Client: The target is a thioesterase domain-containing protein from Prevotella: MDSKHIINPWKEVEGYDCFGCSPDNPLGLHMEFQEEGEDIVCHWHPQAHFQGWVNTMHGGILSTLCDETAGWVVFRKLQTTGVTTRLDVHYKKPVMTTDDTITIRGHVIGQKRNLVTVAVTIQNQCGDTCVTCEATYYTFPPEKAREMGFTHCRVEGE

The starting nanobody, numbered sequentially, is: QVQLQESGGGLVQPGGSLRLSCSASGSNFILMYAGWYRQALGKQRELVANIYIGGITSYIDSVKGRFTISRDNAKNMVYLQMNSLKPEDTAVYFCNAEVLSLGDEPELYDYWGQGTQVTVSS

Here is the predicted structure of the unmutated complex.
Amino acid sequence: MDSKHIINPWKEVEGYDCFGCSPDNPLGLHMEFQEEGEDIVCHWHPQAHFQGWVNTMHGGILSTLCDETAGWVVFRKLQTTGVTTRLDVHYKKPVMTTDDTITIRGHVIGQKRNLVTVAVTIQNQCGDTCVTCEATYYTFPPEKAREMGFTHCRVEGE
Amino acid sequence: QVQLQESGGGLVQPGGSLRLSCSASGSNFILMYAGWYRQALGKQRELVANIYIGGITSYIDSVKGRFTISRDNAKNMVYLQMNSLKPEDTAVYFCNAEVLSLGDEPELYDYWGQGTQVTVSS
């Protein structure tokens, strides 16, 4: 399965400083995304300052990783933007701030009108599923997304 | 279940102003989208203005600069401020909303109000 880097569609947008994906937000998560078939994938490195309990990733940060990944599924697969309406997050195993690389993976599992459901998982470096999430997004019409500065969400070589 | 109720219509002279209100009532819902439509006698219903959750708006050309749509999410209210009214603005004005019903299985539903008459005449 080829993995292709997704070009950030927001980098040239005035005021863009997303906590999840802006490379320029000094407090941000700095997530970057790849496309692997139907999946949108982020390989991410935990850091100590994101802890909740000692050496353990804060559950809220893990939920943010899921939410951002679901948003990028919408950008890439639906070529629009939207707002999160629901996150249903299940924490199955701790993610440690000392873990090496974790993988956040998402794909569309349903769509009814402008309401899109995305399944997201977080796996540790051993392949254990540590978090599962169902995210629900309300999507905007493409012309409204363009007014917000969203253009196309492309992969390298497109 | 959600119900939409318009108010604020009436008779005004050209150049006057009216403020239409749309109250969304019910339990466990979010207004994702709201729009004002109008239908003049013998004409098709047309969009006038709309607003999405997050505040993004649009207007038809004939009302730009004269009409302002807004919303109050805490009260589930949508407003249409109509200034510099003209006889061609005479119509029945309808509130429309796309509503996310919250619960075990969230879904989107469309609702329409009954309409409120706006008449602009000298």

Consultant: All structures and effects here come from computation, not experiment.

Client: What happens to affinity with G to L at binder position 54 and D to P at 104? G54 has no steady contact, and D104 grazes target R86.

Consultant: Predicted affinity rises, making this mutant the reference. L54 rests against target V83 and F140, probably adding hydrophobic burial, while P104 still only grazes R86.

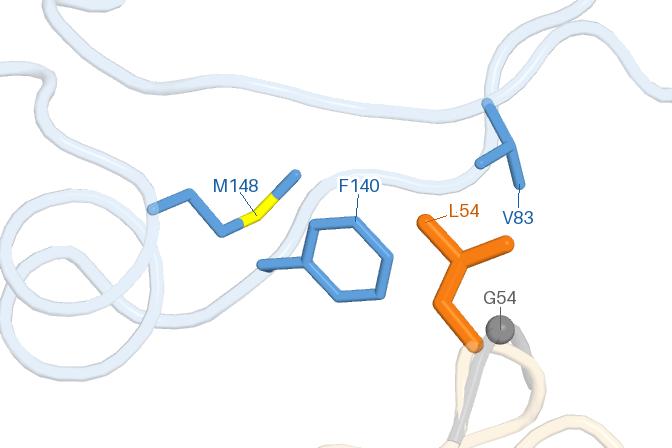
G to L at position 54 near V83, F140 and M148, with the old side chain gray, the new orange and target residues blue. Here and below, any dashes link polar atoms that lie close in one sampled model; some don't hold up in repeat predictions, and the text doesn't count them.

Client: Is the mutant with Y to D at position 52 and L to T at 100 tighter or looser? Y52 contacts target Y138, F140, P141 and K144; L100 contacts target T85 and L115.

Consultant: Much looser, as modelled, with no reliable placement on the target. Both substitutions shrink a side chain and add polarity, plausibly sacrificing nonpolar packing.

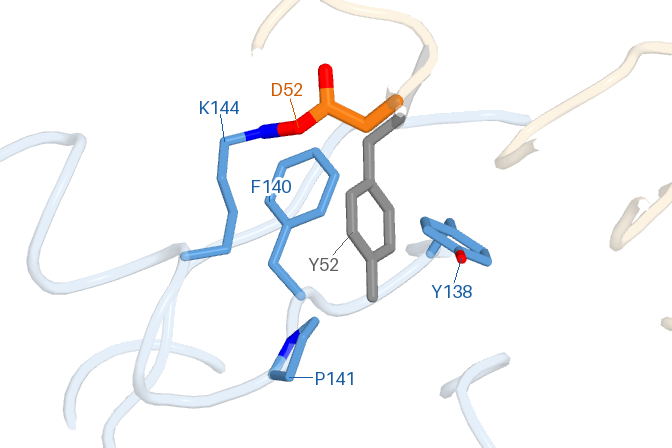
Y to D at position 52 near target Y138, F140, P141 and K144.

Client: Does binding get worse or better with M to L at position 32, which lies against target Y138, and Y to F at 52?

Consultant: Far worse is the prediction, and no convincing complex forms. Both are conservative, so the tyrosine hydroxyl or methionine's flexibility may matter.

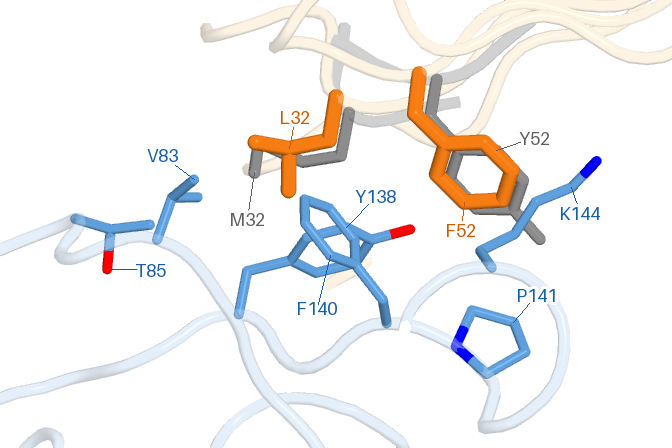
M to L at position 32 and Y to F at 52 near target Y138, F140 and K144.

Client: Do P to L at position 106 and L to F at 108 reduce affinity? P106 brushes target R86 and L115. L108 contacts target R113, N114, L115 and Y138, and its backbone hydrogen-bonds to R113.

Consultant: Yes, computed affinity drops sharply, and the binding geometry becomes uncertain. A ring may fit poorly where L108 sits, though both substitutions could contribute.

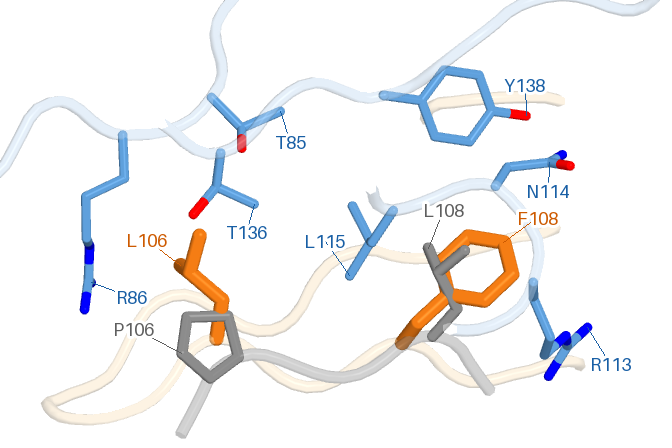
P to L at position 106 and L to F at 108 near target R86, R113, L115 and Y138.

Client: Would L to Q at position 54, beside target V83 and F140, and P to I at 106 make binding worse or better?

Consultant: Much worse, by prediction. Q54 keeps those neighbors, and I106 gains packing with target R86 and T136. Contacts alone don't explain the drop, but a polar amide may suit that hydrophobic patch poorly.

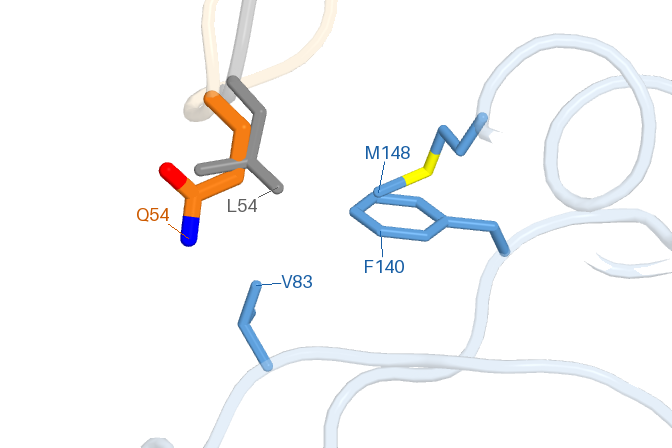
L to Q at position 54 near target V83, F140 and M148.

Client: What happens with S to E at position 58 and E to D at 98? S58 hydrogen-bonds to target K144. E98 salt-bridges target R113 and both hydrogen-bonds and packs with Y138.

Consultant: Expected affinity falls, although E58 salt-bridges K144. D98 keeps its polar bonds but loses the packing. Despite small gains elsewhere, binder D110 loses its bridge to R113, and L108 its backbone bond and L115 contact. The shorter acid may shift CDR3.

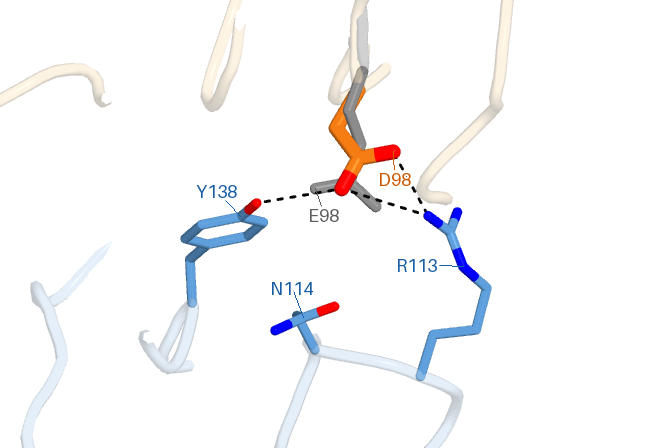
E to D at position 98 near target R113, N114 and Y138.

Client: Tighter or looser with Y to R at position 52, by target F140 and K144, and P to L at 104, at the edge of target R86?

Consultant: Far looser in the model, which finds no dependable arrangement. Arginine may be repelled by K144 and miss the tyrosine's packing.

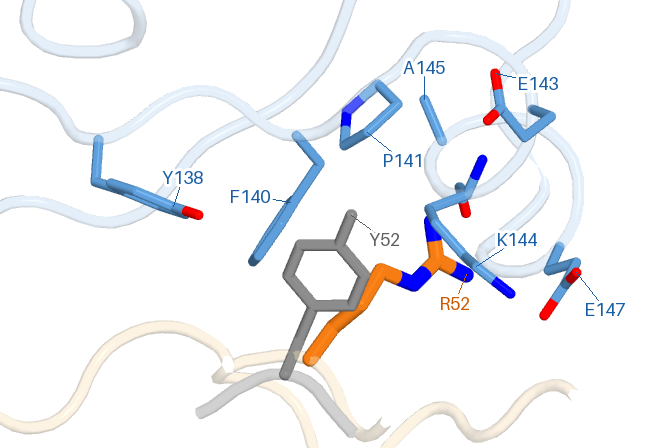
Y to R at position 52, laid onto the reference's pose, near target Y138, F140, P141 and K144.

Client: Is binding worse or better with G to E at position 103, which skims target R86, and D to Y at 110, which salt-bridges target R113?

Consultant: Worse, the predictions suggest. E103 bridges to R86, but Y110 merely leans on R113, which also loses its bridge to binder E98 and its packing with L108. Leaving R113 without acidic partners probably outweighs the gains.

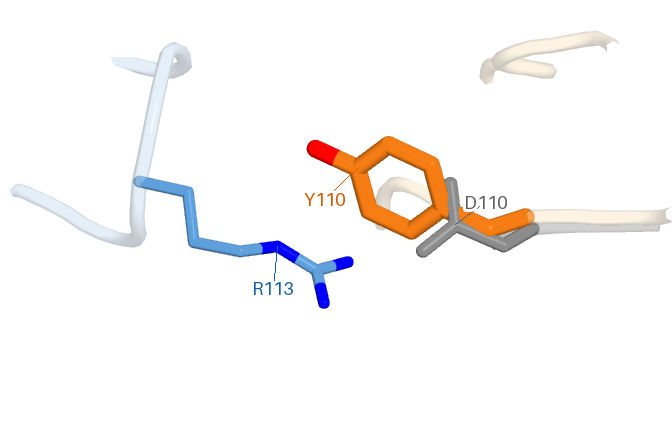
D to Y at position 110 near target R113.

Client: Do Y to N at position 33, which brushes target Y138, and L to P at 108, nestled by target R113, reduce affinity?

Consultant: Yes, predicted affinity plunges, with no trustworthy complex. Proline lacks a backbone NH and leucine's reach, so it could disrupt both bonding and packing there.

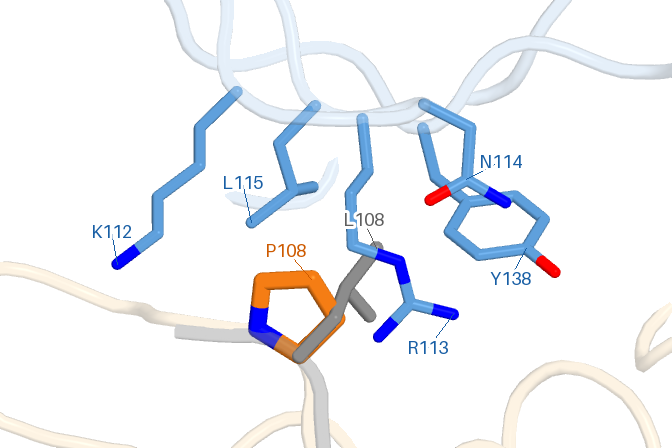
L to P at position 108 near target R113, N114, L115 and Y138.

Client: Would I to R at position 30 and S to G at 58 make binding worse or better? I30 has no lasting contact, while S58 hydrogen-bonds to target K144.

Consultant: Better, as computed, so this becomes the reference. R30 only grazes target T84 and T85, and G58 gives up the hydrogen bond. These contacts don't explain the gain.

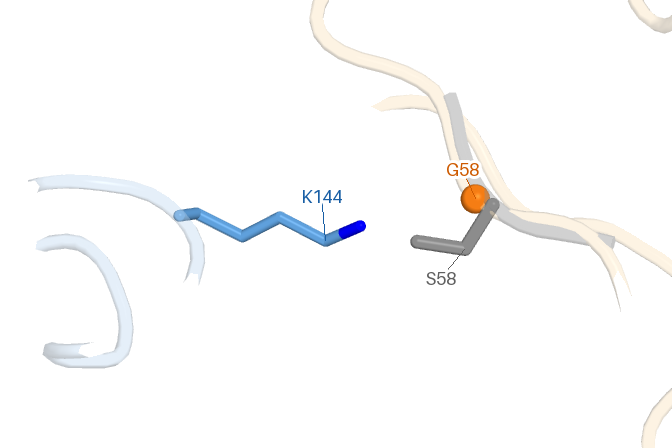
S to G at position 58 near target K144.

Client: What happens with L to F at position 54 and I to F at 56? L54 contacts target V83 and F140; I56 contacts target F140, K144 and M148.

Consultant: Modelled affinity falls. F54 loses F140, and F56 loses K144. Rigid rings seem to fit here less well than branched aliphatic chains.

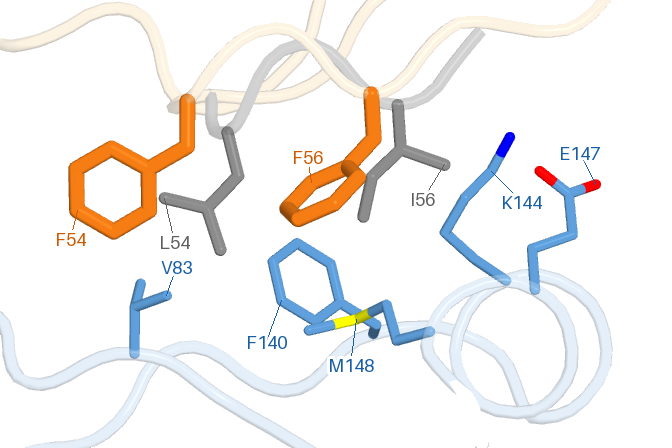
L to F at position 54 and I to F at 56 near target V83, F140, K144 and M148.

Client: Is the mutant tighter or looser with I to Q at position 53, against target F140, and L to S at 108, against target L115 and Y138?

Consultant: It is predicted to be much looser, without a credible docking position. Both substitutions put polar groups at hydrophobic contacts, probably costing burial.

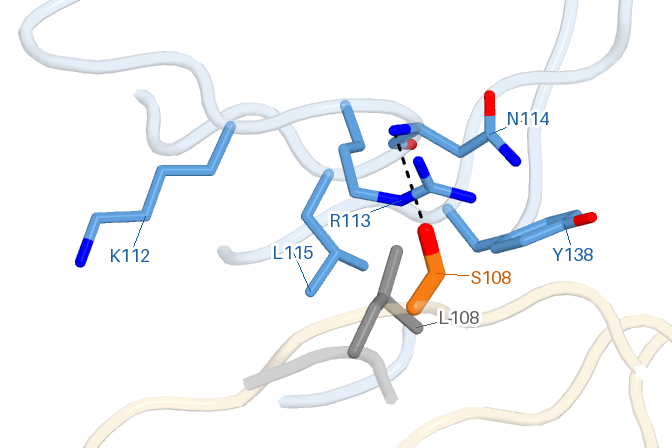
L to S at position 108 near target R113, N114, L115 and Y138.

Client: Worse or better with M to F at position 32 and L to N at 108, which both touch target Y138?

Consultant: Far worse, by computation, and its placement is unresolved. F32 may crowd Y138, while N108 approximates leucine's size without its hydrophobicity.

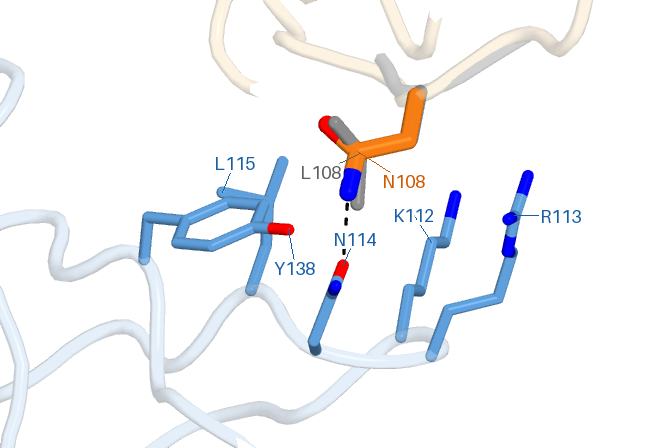
L to N at position 108 near target R113, N114, L115 and Y138.

Client: Do Y to T at position 109 and D to L at 110 reduce affinity? Y109 skims target R113, and D110 salt-bridges it.

Consultant: Yes, expected affinity decreases. Neither new residue holds a contact, binder E98 stops packing against target Y138, and L108 against R113. Again, the missing negative charge is a likely cause.

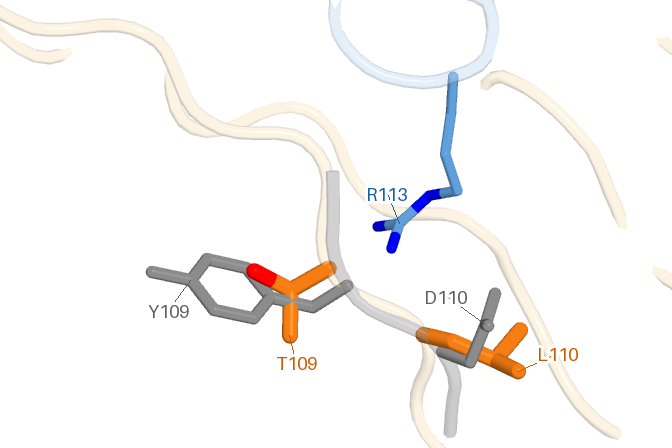
Y to T at position 109 and D to L at 110 near target R113.

Client: Would P to T at position 106, near target R86 and L115, and L to V at 108, reaching from target R113 to Y138, hurt or help?

Consultant: They are predicted to hurt. T106 contacts target L115 and T136, and hydrogen bonds appear elsewhere, but V108 keeps only its backbone bond and L115 packing. Valine looks too short for the site.

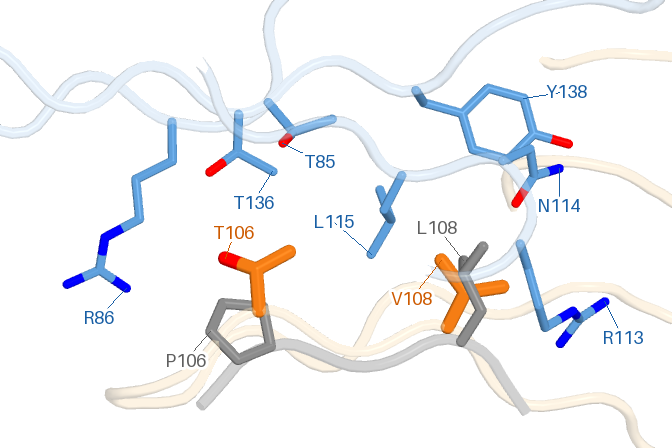
P to T at position 106 and L to V at 108 near target R113, L115, T136 and Y138.

Client: What happens with L to M at position 100, against target T85 and L115, and P to Y at 104, just touching target R86?

Consultant: Computed affinity falls. M100 keeps the same partners and Y104 adds a backbone bond to R86, so the contacts offer no explanation. Greater flexibility might carry a cost.

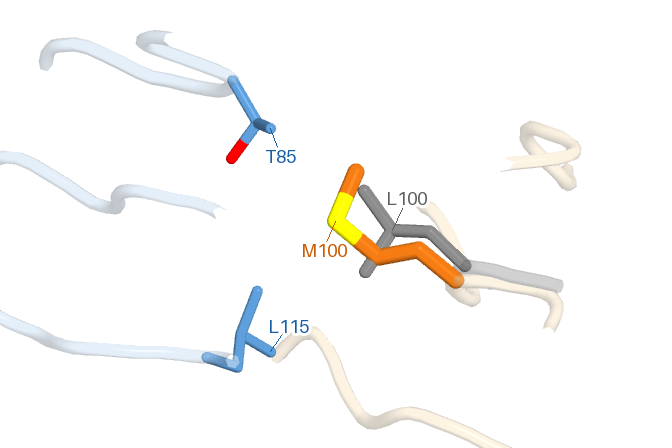
L to M at position 100 near target T85 and L115.

Client: Tighter or looser with Y to K at position 33, which grazes target Y138, and P to L at 106, which grazes target R86 and L115?

Consultant: Tighter, as predicted, giving a new reference. K33 stays marginal, while L106 packs against target R86 and T136, and binder P104 gains a backbone bond to R86. Those contacts may help, though I106 packed similarly in a poorer mutant. The earlier drop with L106 now points toward F108.

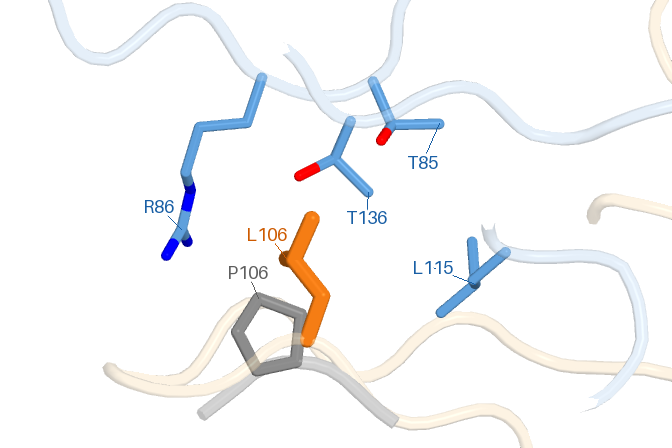
P to L at position 106 near target T85, R86, L115 and T136.

Client: Which design is best overall?

Consultant: This one, carrying R30, K33, L54, G58, P104 and L106, is predicted to bind far better than the start, with a confidently modelled interface: QVQLQESGGGLVQPGGSLRLSCSASGSNFRLMKAGWYRQALGKQRELVANIYILGITGYIDSVKGRFTISRDNAKNMVYLQMNSLKPEDTAVYFCNAEVLSLGPELELYDYWGQGTQVTVSS

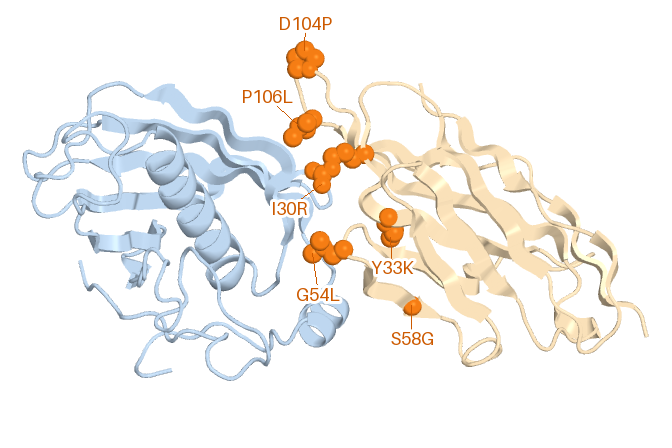
The final complex, target pale blue and binder pale orange, with side chains differing from the start as orange spheres.

Client: What does this target want from a binder?

Consultant: Substitutions come in pairs, so individual roles remain inferences. In CDR2, the predictions favor Y52 against target F140, P141 and K144, with aliphatic I53, L54 and I56 covering V83, F140 and M148. In CDR1, they favor M32 against target Y138.

In CDR3, they favor acidic E98 and D110 at target R113, and E107 at K112. Leucines suit position 100 by target T85 and L115, 106 by R86 and T136, and 108 among R113, N114, L115 and Y138. The backbone at binder positions 102 to 104 hydrogen-bonds to target R86.

The predictions argue against replacing Y52 or L108, putting polar or aromatic side chains at 54, or disturbing the acids around target R113, even when a salt bridge is gained elsewhere.